Side-chain requirements of a minibinder against 2-amino-4-hydroxy-6-hydroxymethyldihydropteridine diphosphokinase

A surface that mixes aromatic rings, charged side chains and exposed backbone poses a problem of balance, because a binder must displace water from all of them and recover the cost through new interactions. The site considered here, on the folate biosynthesis enzyme 2-amino-4-hydroxy-6-hydroxymethyldihydropteridine diphosphokinase, is such a surface, assembled from a short strand, loops and helices. The binder is a 75-residue minibinder. Nothing has been tested at the bench, and all structures and effects on binding are computed predictions.

Target sequence: MTHKALADLFESLTSCEPEGLQAQPISAVLLALGSNHDADIHLPRVRKCLANLGDITLSTAFQNPDFTATMELPKPDYTNQCVYLSLATPITLQELQQTFKQFECECERQRLTELPTGIKQVTMDIDILLVKLAKKNSLSKNKEFEWSKWITMADRHPFKAHERAGIEELKAGIDSV

Starting binder sequence: MLSRYRFYARDPAFARVLEAAFDMIIEEARREGVSEFSLEGFVEKLERFMGIDLSRYSSGELRELFEAFLDYVAQ

In silico complex, binder last:
């Protein structure tokens, strides 16, 4: 995908605050995963949990230096990876957010048993970047067709550069439906 | 010029992240109607789009990165 084509895609997408979509059934999501603590343990665990909800496709896992280190301590590198998740059964955005929060909390519980002191750590963040609404019954008109496409989460836009790079890799999955 | 910033990144995957950030800076400048880039404006946007703090880097390092960005824009 060219850089111009991805920019045109984002400009054409509807953007919504998550609060406006809470009860809406979701058929697919594009997620950003991030960790700077035991990522080699937590990322595979979360990806396995996500795979239980449906079919996943992964972007490259980007090893990004954490340039926000404090003046006194260097921080560990972040591992960032985007995930396209096609849900086996549509669930609401609210249910997805609760499920992903639970996955994050389970990683945090394991971190507390292993935590070195004095370093701020991000065990796992799971952020929803884009959602695809589940199709409604066939009586819907052109407006429902437009909503069957992807919606950008307004609280996450503009995306970070690593998120944009991951979305670019996964774009074929977004367009194939 | 592109090889210079990709040498800086060393990791091809990170080079793609940096290119995405450069594209986002160009796109925002286009929306704003800006025709010229400044070092200060570039650094502010780079920090925002990459989600990092660049205050720990020397002015020389940031100027080299800015020159790589300008080469990227010129292609």
């Amino acid at each position: 995908m060219t850089h111009k084509a991805l920019a045109d895609l984002f400009e054409s997408l509807t953007s919504c605050e998550p609060e406006g979509l809470q009860a809406q059934p979701i058929s697919a999501v594009l997620l950003a995963l991030g960790s700077n603590h035991d990522a080699d343990i937590h990322l595979p665990r979360v990806r396995k949990c996500l795979a239980n909800l449906g079919d996943i496709t992964l972007s490259t896992a980007f090893q990004n230096p954490d340039f926000t280190a404090t003046m006194e301590l260097p921080k560990p590198d972040y591992t960032n990876q985007c995930v396209y998740l096609s849900l086996a059964t549509p669930i609401t955005l609210q249910e997805l957010q609760q499920t992903f929060k639970q996955f994050e909390c389970e990683c945090e519980r394991q971190r507390l048993t292993e935590l070195p002191t004095g370093i701020k750590q991000v065990t796992m963040d799971i952020d929803i970047l884009l959602v695809k609404l589940a199709k409604k019954n066939s009586l819907s008109k052109n407006k429902e067709f437009e909503w069957s496409k992807w919606i950008t989460m307004a609280d996450r836009h503009p995306f970070k550069a690593h998120e944009r790079a991951g979305i670019e890799e996964l774009k074929a999955g977004i367009d194939s439906v | 010029m592109l090889s210079r910033y990709r040498f800086y990144a060393r990791d091809p995957a990170f080079a793609r992240v940096l290119e995405a950030a450069f594209d986002m800076i160009i796109e925002e400048a286009r929306r704003e109607g800006v025709s010229e880039f400044s070092l200060e404006g570039f650094v502010e946007k780079l920090e925002r789009f990459m989600g990092i703090d660049l205050s720990r880097y020397s002015s020389g390092e940031l100027r080299e990165l800015f020159e790589a960005f300008l080469d990227y824009v010129a292609q």

In the starting model, the binder's first helix lies across the site. Its A13 and F14 rest on target F62 and P65, respectively, while V17 meets target F62, A161 and H162. Further along, A20 and M24 both touch target A161 and R164, and E27 forms a salt bridge with that arginine. From the second helix, F49 makes a backbone-to-backbone hydrogen bond with target A161, and the binder's loop residues I52 and Y57 lie against target F67. Each design is compared with the parent sequence, meaning the best one obtained up to that point, and mutations always refer to the binder.

(1) Computationally, the binder carrying V17K binds far less favorably than the parent sequence. The valine sits against target F62, A161 and H162, whereas the lysine variant cannot be placed reliably on the target. A long, charged side chain is probably costly to bury among these largely nonpolar neighbors, and valine is retained.

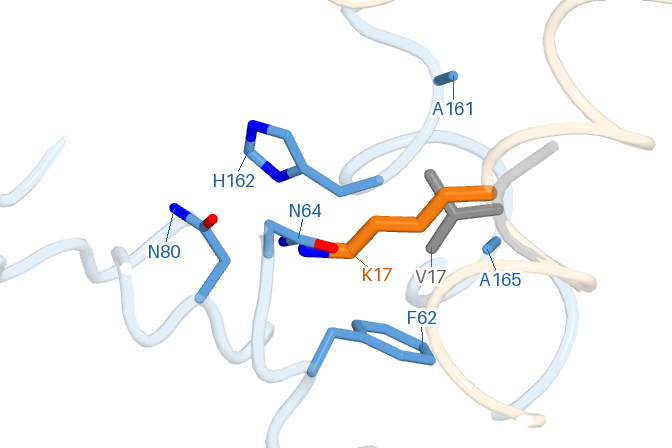
V17K is overlaid on the parent's pose near target F62, A161 and H162, with the old side chain in gray, the new one in orange and target residues in blue. In every panel, a dashed line is a polar contact in that particular model; only those that persist from model to model count as bonds in the text.

(2) Introducing V17W into the binder greatly decreases its predicted affinity for the target. No dependable bound arrangement emerges, and the mutation is dropped. Since tryptophan is uncharged and largely hydrophobic, the result suggests that the space occupied by valine is also limited in size.

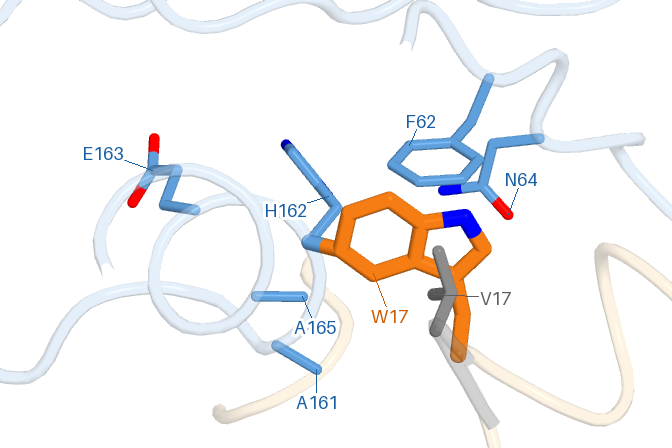
V17W is shown with target F62, N64, A161 and H162.

(3) On a first computed look, A20V seems to help binding. Alanine touches target A161 and R164; valine keeps both and also reaches target H3 and A165. The binder shifts, bringing its E27 near the like-charged target E11, but the fuller packing apparently outweighs any repulsion. A20V enters the parent sequence.

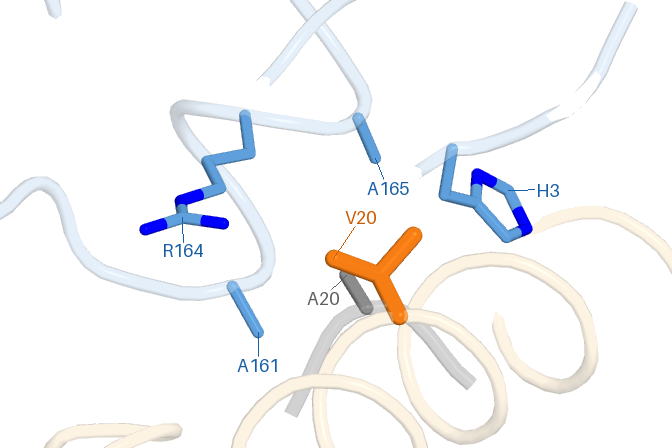
A20V is shown with target H3, A161, R164 and A165.

(4) In the calculation, the binder carrying V17Y compares very unfavorably with the parent sequence. The valine's contacts with target F62, A161 and H162 give way to a complex with no well-defined geometry. Tyrosine, like tryptophan, is plausibly too bulky here, and it is not adopted.

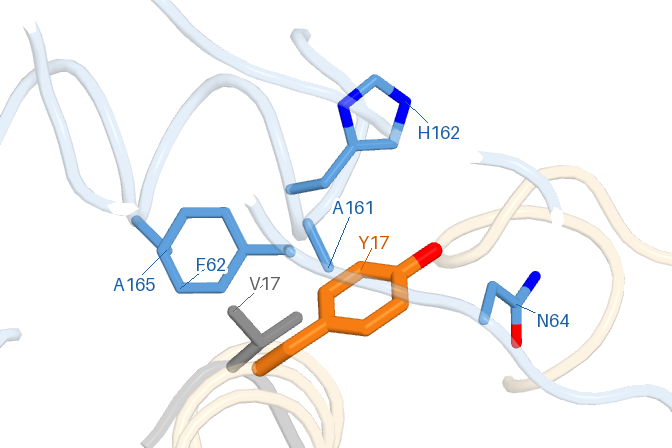
V17Y is shown with target F62, A161, H162 and A165.

(5) Introducing M24K sharply lowers the binder's expected affinity. Methionine lies against target A161 and R164, so lysine would bring a positive charge close to an arginine. Repulsion is a reasonable inference, although the variant has no trustworthy pose in which to check it. The parent sequence stands.

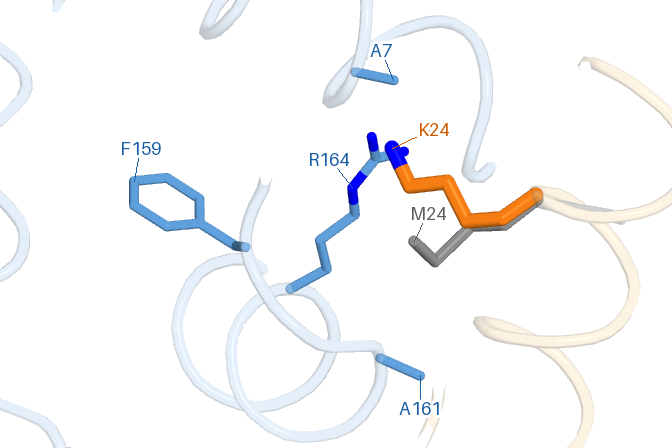
M24K is overlaid on the parent's pose near target F159, A161 and R164.

(6) The pair V17F+R30E appears to hurt modelled binding severely. In the parent, V17 lies within the interface and R30 has no persistent target contact; the double mutant cannot be positioned with confidence. The two effects are not separable, though the other aromatic replacements make phenylalanine the likelier cause. Neither mutation is kept.

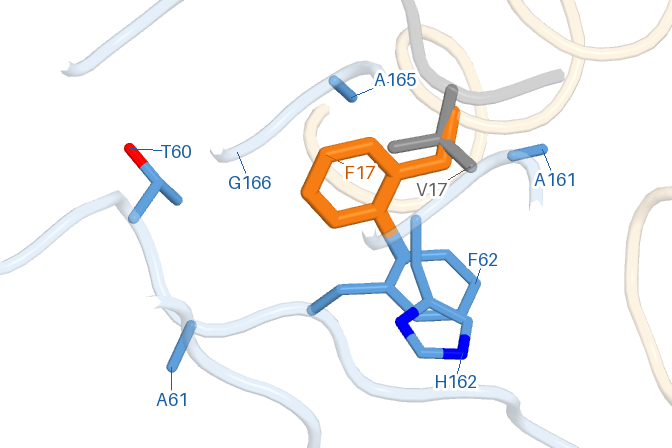
V17F is shown with target F62, A161, H162 and A165.

(7) Computationally, the binder carrying V17T binds much less favorably than the parent sequence. Threonine still touches target A161 and H162 but loses F62, and the separation of binder E27 from target E11 does not compensate. Because threonine nearly matches valine in shape, with a hydroxyl replacing a methyl group, this position seems to need nonpolar character as well as modest size. Valine stays.

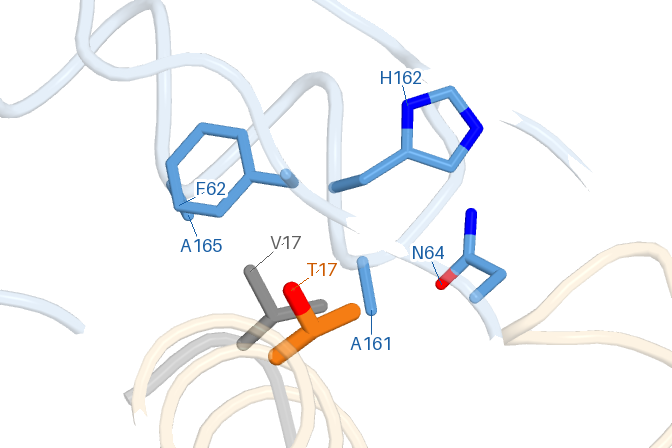
V17T is shown with target F62, N64, A161 and H162.

(8) Introducing M24Q increases the binder's predicted affinity. Glutamine gives up methionine's contact with target A161, remains against R164 and adds a hydrogen bond to the backbone of target F159. Binder E27 also moves away from target E11. A neutral amide can plausibly satisfy exposed backbone without the charge that lysine would place beside the arginine. M24Q is carried forward.

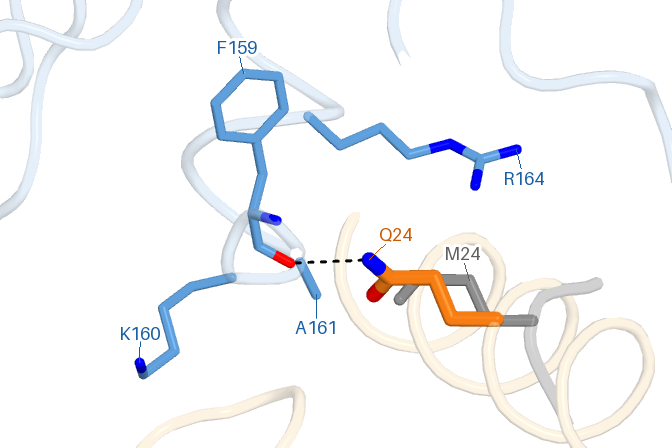
M24Q is shown with target F159, K160, A161 and R164.

(9) At first pass, A13S seems neutral for predicted binding. Serine preserves the contact with target F62 and adds a hydrogen bond to the backbone of target Q63. Elsewhere, binder R10 gains a salt bridge with target D77 and binder D11 meets Q63, while binder E61 and L65 lose target T68 and F67, respectively. These changes may cancel, and the parent sequence is unchanged.

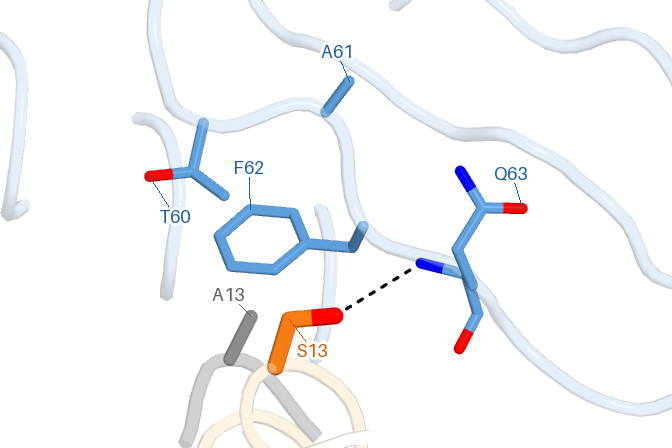
A13S is shown with target T60, A61, F62 and Q63.

(10) In the model, the binder carrying A13T+D23E binds more favorably than the parent sequence. Threonine keeps target F62, reaches T60 and hydrogen-bonds to the Q63 backbone, while E23 loses the aspartate's hydrogen bond to target H3 and finds no stable partner. The binder shifts, with the same peripheral gains and losses seen for A13S. Threonine's extra methyl group may matter, but neither mutation is tested alone, so the gain belongs to the pair. Both are retained.

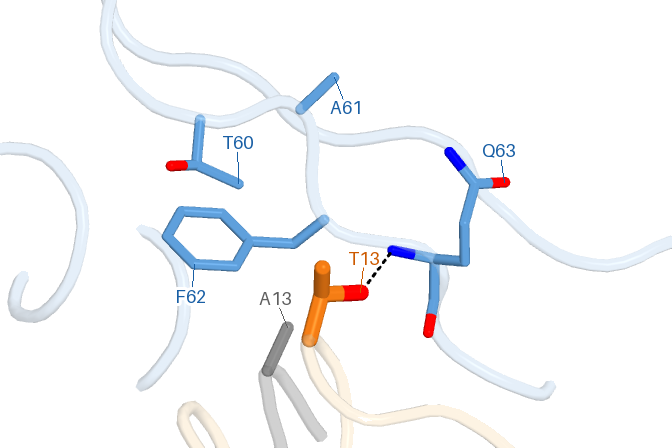
A13T is shown with target T60, A61, F62 and Q63.

(11) Introducing E27N decreases the binder's computed affinity. Glutamate forms a salt bridge with target R164, whereas the shorter, neutral asparagine only grazes target A7. Loss of the charge pair is the likely explanation, and E27 remains.

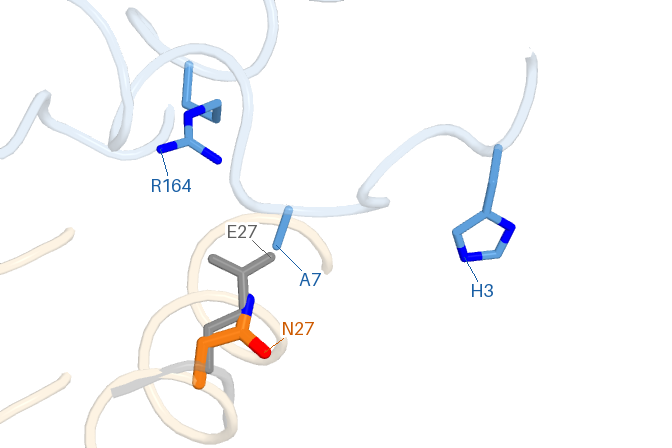
E27N is shown with target H3, A7 and R164.

(12) V20F seems, by prediction, to hurt binding greatly. Phenylalanine retains valine's contacts with target A161, R164 and A165 and extends to H3 and E168, but the salt bridge from binder E27 to target R164 disappears. The ring may crowd a space that valine fills better than alanine, so touching more residues need not mean a better fit. The mutation is discarded.

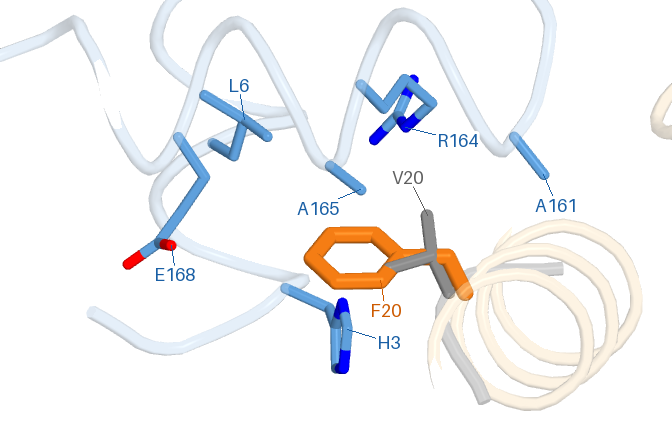
V20F is shown with target H3, A161, R164, A165 and E168.

(13) Computationally, the binder carrying F14H binds less favorably than the parent sequence. Phenylalanine now spans target N64, P65 and F67, of which histidine keeps only P65 and F67. Binder Y57 also loses its hydrogen bond to the target F67 backbone. The smaller, more polar ring probably covers this patch less well, and F14 is kept.

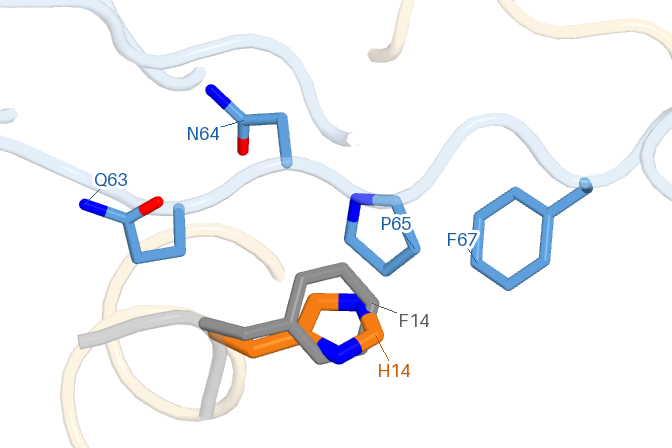
F14H is shown with target Q63, N64, P65 and F67.

(14) Introducing E47S leaves the predicted affinity essentially unchanged. Neither side chain at this second-helix position makes lasting contact with the target. The hydrogen bond from binder Y57 to target F67 is again lost, which suggests that its loss alone does not explain the F14H result. E47S is not carried forward.

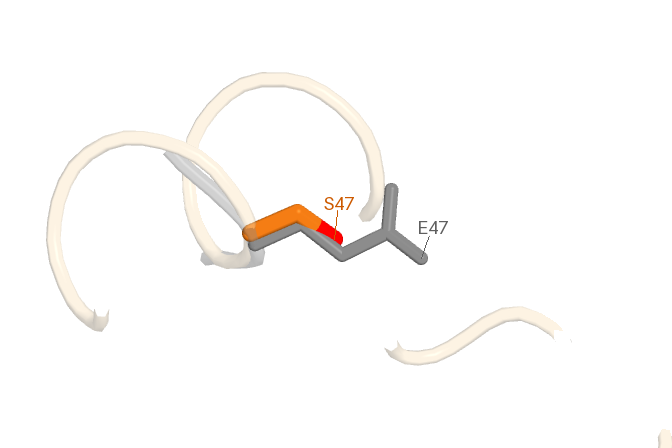
E47S is shown with no target residue near enough to be drawn.

(15) On initial calculation, G51D seems to make little difference to binding. The loop glycine only brushes target K160, while aspartate rests against it and forms a salt bridge; the Y57 hydrogen bond to the target is once more absent. The contacts do not clearly explain the lack of benefit, although ion pairs often barely repay their desolvation. Glycine is retained.

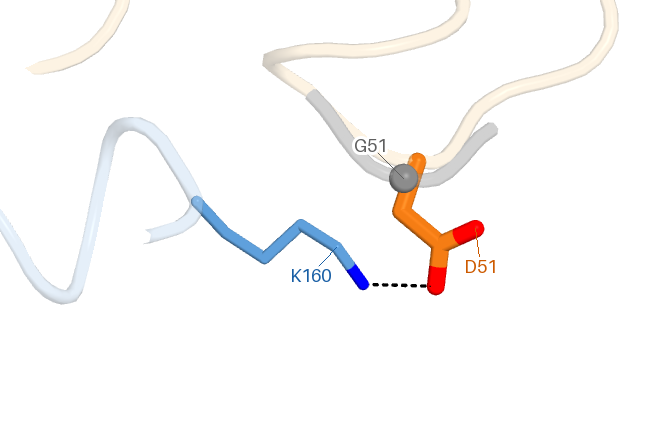
G51D is shown with target K160.

(16) The binder carrying Y57R is computed to bind more favorably than the parent sequence. Like tyrosine, arginine lies against target F67 and hydrogen-bonds to its backbone, but it also bonds to the backbone of target A69, and binder D53 gains contact with target T68. A flexible chain ending in several hydrogen-bond donors appears well suited to this loop. Y57R joins the parent sequence.

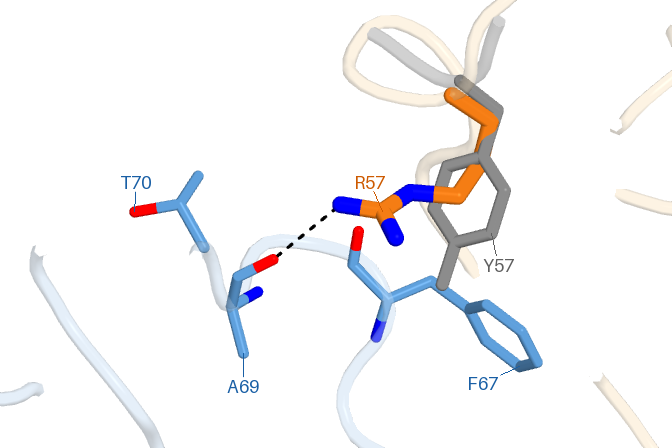
Y57R is shown with target F67, A69 and T70.

(17) Introducing D11L leaves the expected affinity about where it was. Aspartate touches only target Q63, whereas leucine also reaches N64, P65 and D77, and binder R16 gains contact with target F62. The broader packing brings no evident advantage, for reasons the contacts do not reveal, and D11 stays.

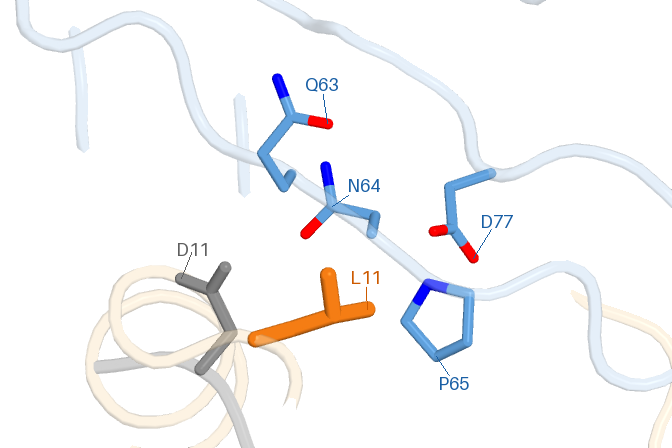
D11L is shown with target Q63, N64, P65 and D77.

The best design overall is design 16, which carries A13T+A20V+D23E+M24Q+Y57R. It is predicted to bind far better than the starting sequence, and its interface is modelled with confidence.

Final binder sequence: MLSRYRFYARDPTFARVLEVAFEQIIEEARREGVSEFSLEGFVEKLERFMGIDLSRRSSGELRELFEAFLDYVAQ

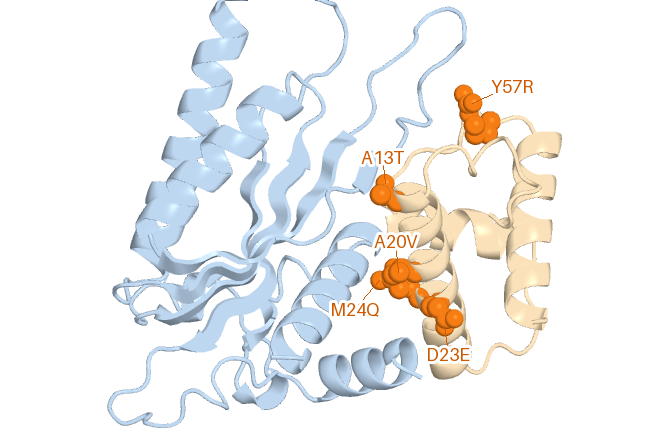
The final complex is shown with the target in pale blue, the binder in pale orange and the side chains that differ from the start as orange spheres.

The predictions favor a binder helix with compact, nonpolar side chains at its center: V17 against target F62, A161 and H162, and V20 against target A161, R164 and A165. Beside them, binder F14 covers target N64, P65 and F67 better than histidine does. Around this core, the favored polar residues mostly address the target's backbone, with the neutral amide of binder Q24 bonding to F159, R57 to F67 and A69, and T13, supported only together with D23E, to Q63. Binder F49, never varied, maintains its backbone bond to target A161, and an acidic side chain at binder position 27 is favored opposite target R164.

The same predictions argue against charge, a hydroxyl or aromatic bulk at binder position 17, a large ring at 20, lysine at 24 and loss of the charge pair at 27. Additional contacts from binder loop positions 11 and 51 bring no clear computed gain. What this target appears to reward is a closely fitted hydrophobic core, bordered by hydrogen bonds to its exposed backbone and a salt bridge to its R164.